# Substitutions in a minibinder directed at a cupin family protein

The target is a quercetin dioxygenase-like cupin family protein from Pseudomonadota, possibly a single domain of it, with the sequence: MNLALGREARTGLALVVAVAAAALLWQPWSRPWVQLAESPAGATASARPATEVKRLSCEPLADMPGKVVTTLQVDFPPNGYSPAHRHPGAVTAIVLSGQVRSQMQGLPAQTYSAGQTWFEPSRELHLFAENPSASEPARLLAVIVSDEHCGPLVIPEPAADHRH

The starting design is an 88-residue minibinder: MLSKEEKKKLVKKVVEILKKNEEHRKFLEKLIENPDRYNQNEAMKFFSAFLEVLKEFGYDLDLDETFKIMRVFHDYIMEEKEKLKKRR

The site spans several kinds of surface. At a strand edge, target T51, V53 and R55 form backbone hydrogen bonds with binder Q40, Y38 and D36. Binder helices 3 and 4 cover the target loops at P83 to P88 and E148 to P156, while binder D64 forms a salt bridge with target R123. Binder helices 1 and 3 also meet a helical stretch of the target that carries W33 and A37.

All structures and binding effects described here are model predictions, and none is an experimental result. Each variant is compared with the parent sequence, meaning the best design up to that point.

## F67->L

In binder helix 4, leucine replaces F67, whose ring lies against target H87, P88, R123 and I155. The substitution is predicted to impair binding. Leucine reaches only target P88 and I155, the binder shifts, and binder R71 loses its hydrogen bond to the target E148 backbone. The smaller side chain probably underfills the space between the loops, and F67 is retained.

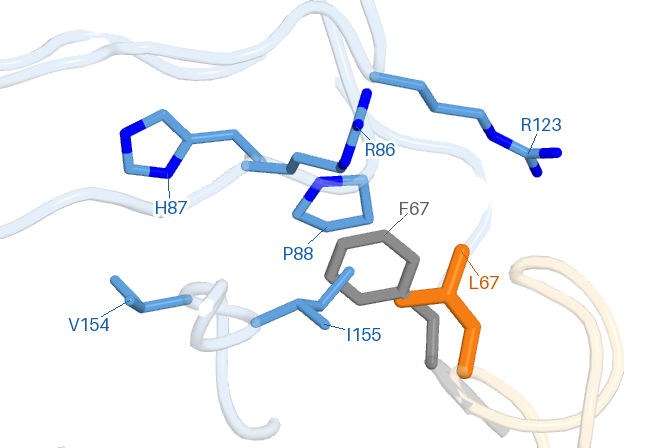
F67->L near target H87, P88, R123 and I155, with the old side chain gray, the new one orange and target residues blue. Each close-up shows one of several predicted models, with close polar atoms joined by dashes; a bond that most other predictions lack is treated as absent in the text.

## V53->I

Binder V53, in helix 3, rests against target W33 and is here lengthened to isoleucine. Predicted binding is essentially unchanged. The new side chain meets target L36 instead, apparently trading one hydrophobic contact for a comparable one, and the parent sequence keeps valine.

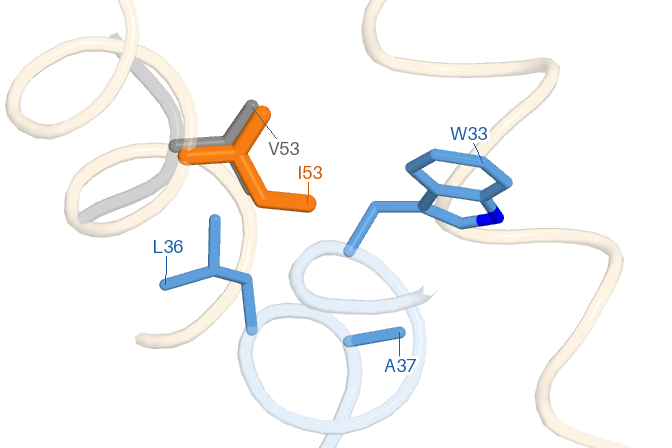
V53->I in the binder, beside target W33, L36 and A37.

## A43->Y

Binder A43, also in helix 3, has no consistent contact with the target. Replacing it with tyrosine is predicted to improve binding. Y43 lies against target P152 and V154 and hydrogen bonds to the V154 backbone, while the backbone of binder R71 gains a hydrogen bond to target H149. Tyrosine plausibly bridges a gap that alanine cannot, offering a ring to the nonpolar side chains and a hydroxyl to the loop backbone. This variant becomes the parent sequence.

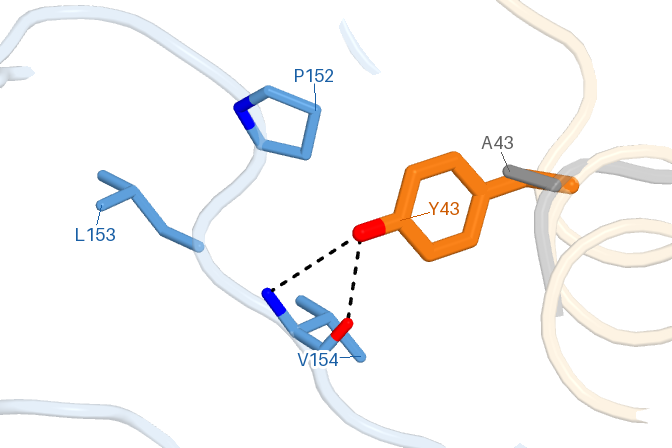
A43->Y with target P152, L153 and V154.

## I17->L

In helix 1, binder I17 contacts target W33 and is exchanged for its isomer, leucine. The variant is expected to bind about as well as the parent sequence. L17 leaves target W33 and only grazes target A37, suggesting that the original contact contributes little. Isoleucine stays.

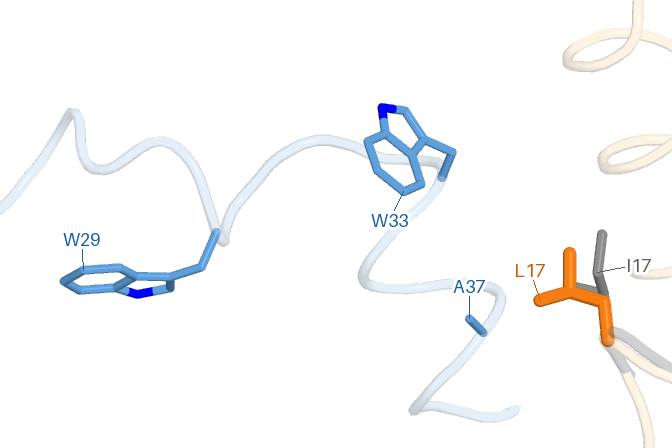
I17->L near target W29, W33 and A37.

## D75->T

Threonine removes the charge of binder D75, a helix 4 residue in glancing contact with target H149. Modelled binding stays level. T75 has no persistent partner, as befits a peripheral position. Elsewhere, a hydrogen bond appears between binder N39 and target E52, and that between binder R71 and target H149 disappears. The substitution is not adopted.

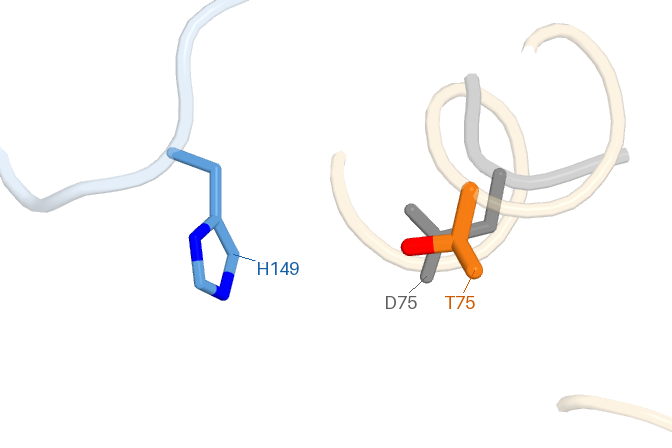
D75->T beside target H149.

## Q40->L

At the start of helix 3, binder Q40 pairs its backbone with that of target T51 and touches target T51 and V53. Leucine at this position is predicted to improve binding. The backbone hydrogen bond survives, and L40 now sits against target V53 and S82. A nonpolar side chain may suit the surface beside that valine better than an amide, which is costly to bury. Binder N39 also gains a hydrogen bond to target E52, although binder R71 and H74 lose contacts with target H149. L40 joins Y43 in the parent sequence.

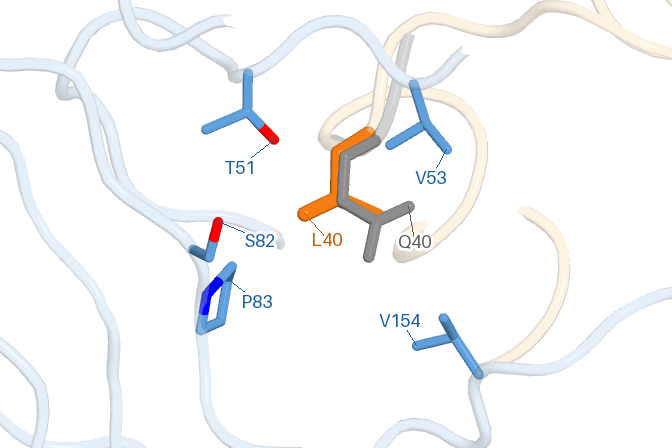
Q40->L with target T51, V53 and S82.

## R37->T

Binder R37 lies in the strand, alongside target K54. Changing it to threonine has little effect on predicted binding. T37 contacts target E52 instead, and binder N39 loses its hydrogen bond to that residue. The strand probably depends more on backbone pairing than on this side chain, and R37 remains.

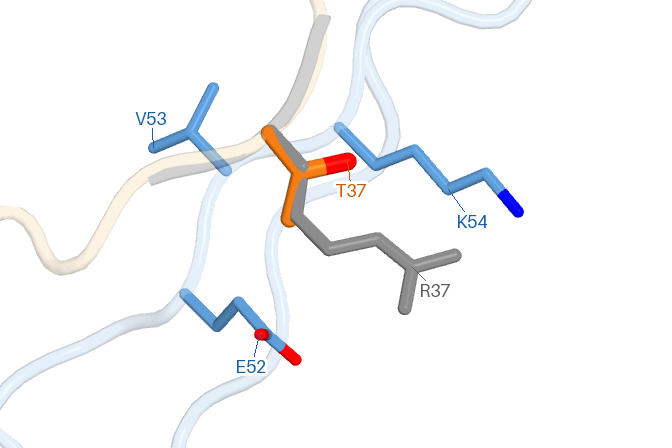
R37->T beside target E52, V53 and K54.

## L51->P

This variant places proline in binder helix 3 at L51, which only brushes target I155 and P156. No clear change in binding is predicted. P51 makes no lasting target contact, so little seems to be at stake at the interface. Proline generally destabilizes helices, however, and the result does not establish that folding is unaffected. Leucine is kept.

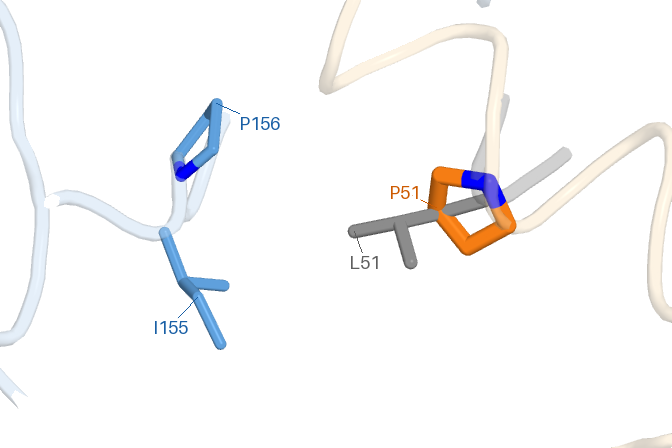
L51->P near target I155 and P156.

## L18->A

Binder L18, in helix 1, touches target A37 and is shortened to alanine. Computed binding is much the same. A18 just reaches target W33, which binder V53 also now contacts, while binder K45 and E56 lose packing against target S39 and L36. This region appears to accept several arrangements. The parent sequence is unchanged.

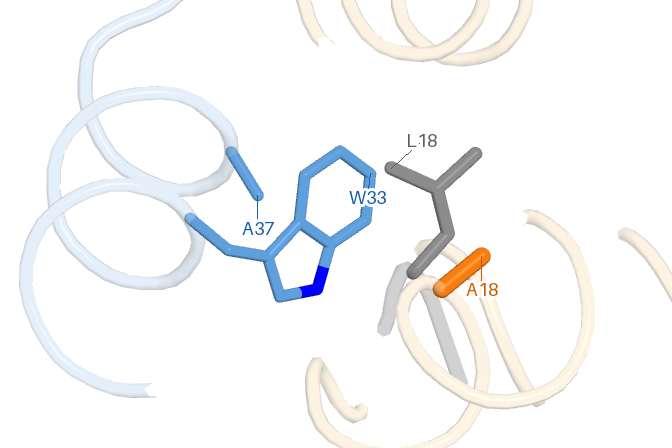
L18->A with target W33 and A37.

## M70->L

Leucine replaces binder M70, which extends from helix 4 to target P152 and I155. The exchange is predicted to be neutral for binding. L70 keeps the same partners, suggesting that either hydrophobic side chain serves. Additional contacts elsewhere, around target W33 and A37, bring no evident benefit, and methionine stays.

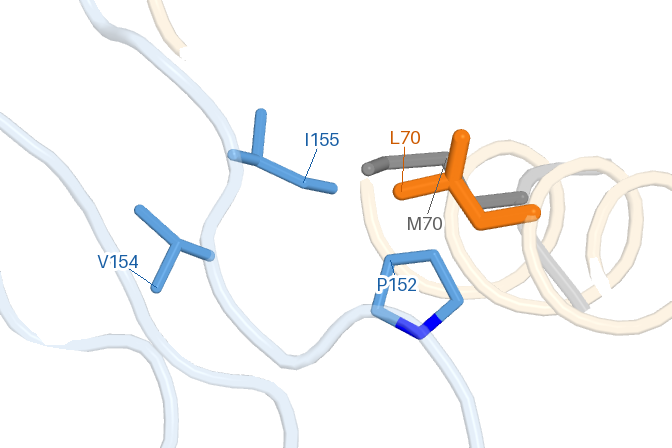
M70->L with target P152, V154 and I155.

## Y43->I

Binder Y43 covers target P152 and V154 and hydrogen bonds to the V154 backbone. Substituting isoleucine is predicted to impair binding. I43 retains only target P152, the binder repositions, and binder H24, K45 and E56 lose contacts along target L36 to S39. Since tyrosine outperforms both alanine and isoleucine, its reach and hydrogen bonding probably matter, although these variants do not separate the two. Y43 is retained.

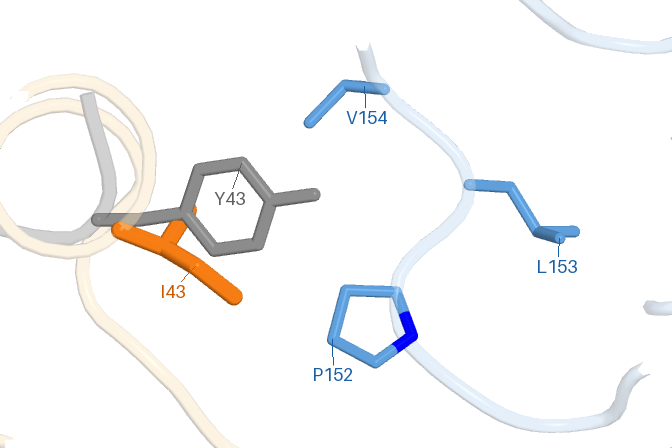
Y43->I beside target P152, L153 and V154.

## E6->F

Binder E6, in helix 1, has no regular target partner and is changed to phenylalanine. Binding is predicted to stay about the same. The ring finds no partner either, so its hydrophobic surface apparently goes unused, and the variant is set aside.

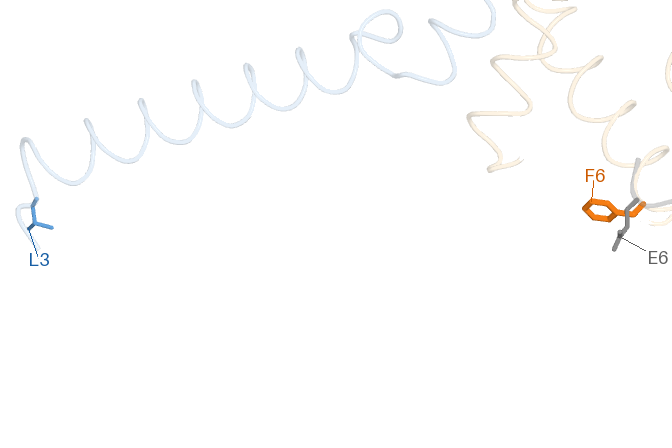
E6->F with target L3.

## H74->S

In helix 4, binder H74 lies along target C150, G151 and P152 and hydrogen bonds to the C150 backbone. Serine in its place leaves predicted binding roughly where it was. S74 only skims target G151 and P152, and binder R71 loses its hydrogen bond to the target E148 backbone. The contacts do not explain why these losses are tolerated. Histidine remains in the parent sequence.

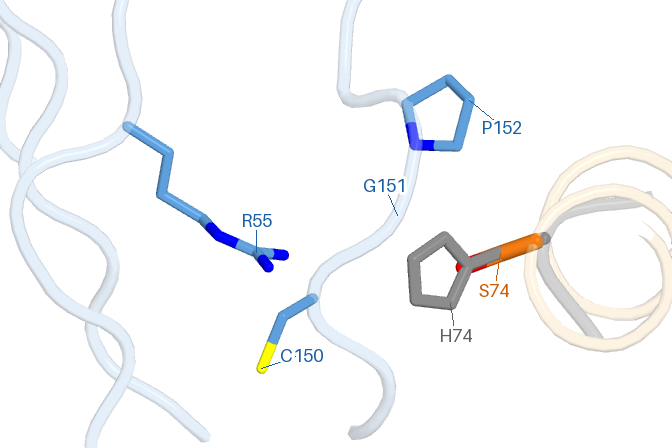
H74->S near target C150, G151 and P152.

## H74->I

The same binder histidine, with its contacts to target C150 through P152, is now replaced by isoleucine. This variant is predicted to impair binding and is not carried forward. I74 touches target G151 and P152, but the binder moves, gaining some contacts around its strand while separating binder L40 from target S82 and binder M70 from target P152. Because serine also lacks the hydrogen bond to target C150, that loss alone is an unlikely cause. More plausibly, the bulky β-branched side chain fits poorly against the loop.

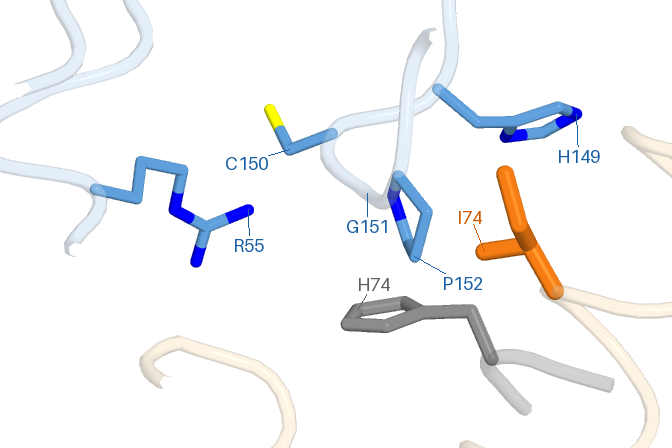
H74->I near target H149, C150, G151 and P152.

## F67->W

Tryptophan enlarges binder F67, which in the current parent sequence contacts target H87, P88 and I155. Expected binding is comparable, so phenylalanine stays. W67 gives up target H87, keeps P88 and I155, and adds P152 and L153, while the binder shifts and loses contacts along target L36 to S39. Taken with the leucine variant, this suggests that a large aromatic surface matters more than the particular contact with target H87.

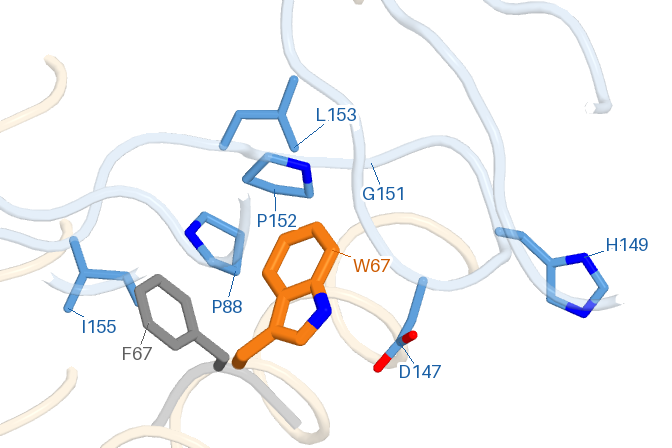
F67->W among target P88, P152, L153 and I155.

## N41->H

Binder N41, in helix 3, touches target A50 and hydrogen bonds to the target R48 backbone. With histidine here, predicted binding neither rises nor falls appreciably. H41 contacts target A45, A50 and P83 and bonds to the target Y81 backbone instead. One polar attachment seems to stand in for the other, and N41 is kept.

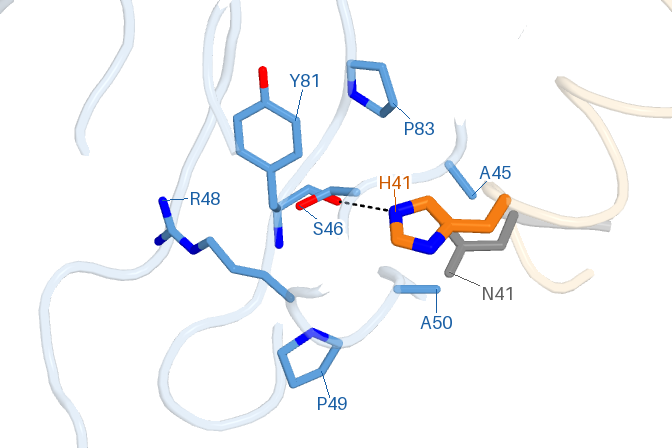
N41->H with target A45, R48, A50, Y81 and P83.

## K45->R

Arginine preserves the positive charge of binder K45, a helix 3 residue that meets target S39 and T44 and hydrogen bonds through its own backbone to S39. The modelled effect on binding is negligible. R45 keeps only a faint contact with target S39, implying that this attachment adds little. Lysine is retained.

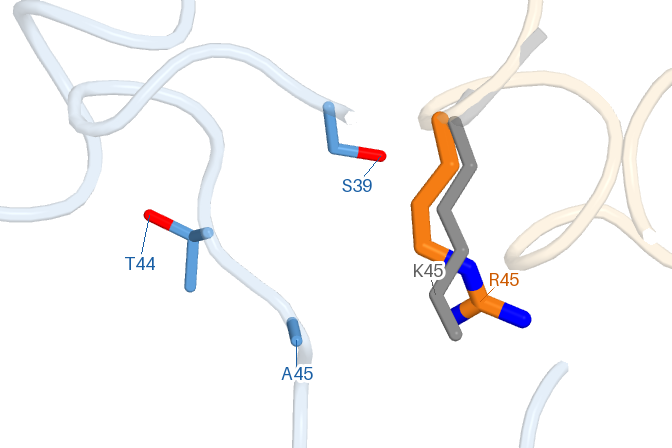
K45->R beside target S39, T44 and A45.

## E6->I

Binder E6, which does not engage the target, is replaced by isoleucine. Predicted binding holds steady. I6 also stays out of contact, although binder N21 now touches target A37. As with phenylalanine, the position appears to lie outside the interface, and the substitution is not adopted.

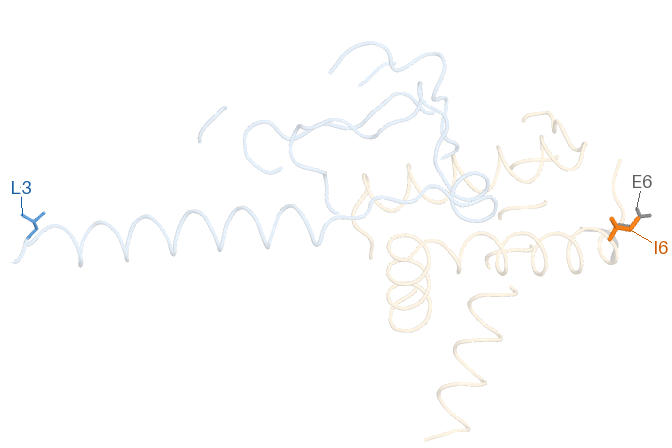
E6->I with target L3.

## The design carrying A43->Y and Q40->L

The best design overall combines A43->Y and Q40->L and is predicted to bind far better than the starting design, with a confidently modelled interface. Its sequence is: MLSKEEKKKLVKKVVEILKKNEEHRKFLEKLIENPDRYNLNEYMKFFSAFLEVLKEFGYDLDLDETFKIMRVFHDYIMEEKEKLKKRR

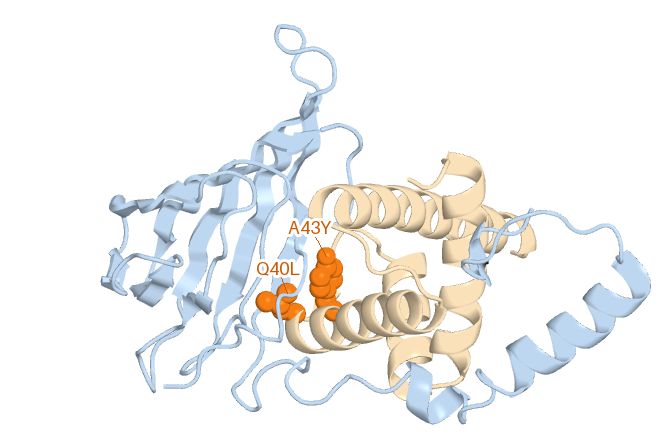
The final complex, with the target pale blue, the binder pale orange and the substituted side chains L40 and Y43 as orange spheres.

The predictions favor a binder that pairs with the target strand edge while covering the neighboring proline-rich loops. Binder D36, Y38 and L40 supply the backbone pairing, with nonpolar leucine preferred to glutamine at position 40. Binder Y43, M44, F47, F67 and M70 form the hydrophobic face over target P152 to P156. Position 43 does best with tyrosine, which both packs and reaches the target V154 backbone. Position 67 favors a large aromatic residue, and position 70 accepts methionine or leucine. The salt bridges from binder D36 and D64 to target R55 and R123 are present in the final design, but these residues, like binder Y38, M44 and F47, are untested by substitution.

The changes tried at binder positions facing the target helix, or at the edge of the site, offer no predicted gain, nor does hydrophobic bulk outside the interface. The predictions argue against replacing the aromatic residues at binder positions 43 and 67 with smaller aliphatic ones, and against isoleucine at position 74, where histidine and serine are both accommodated.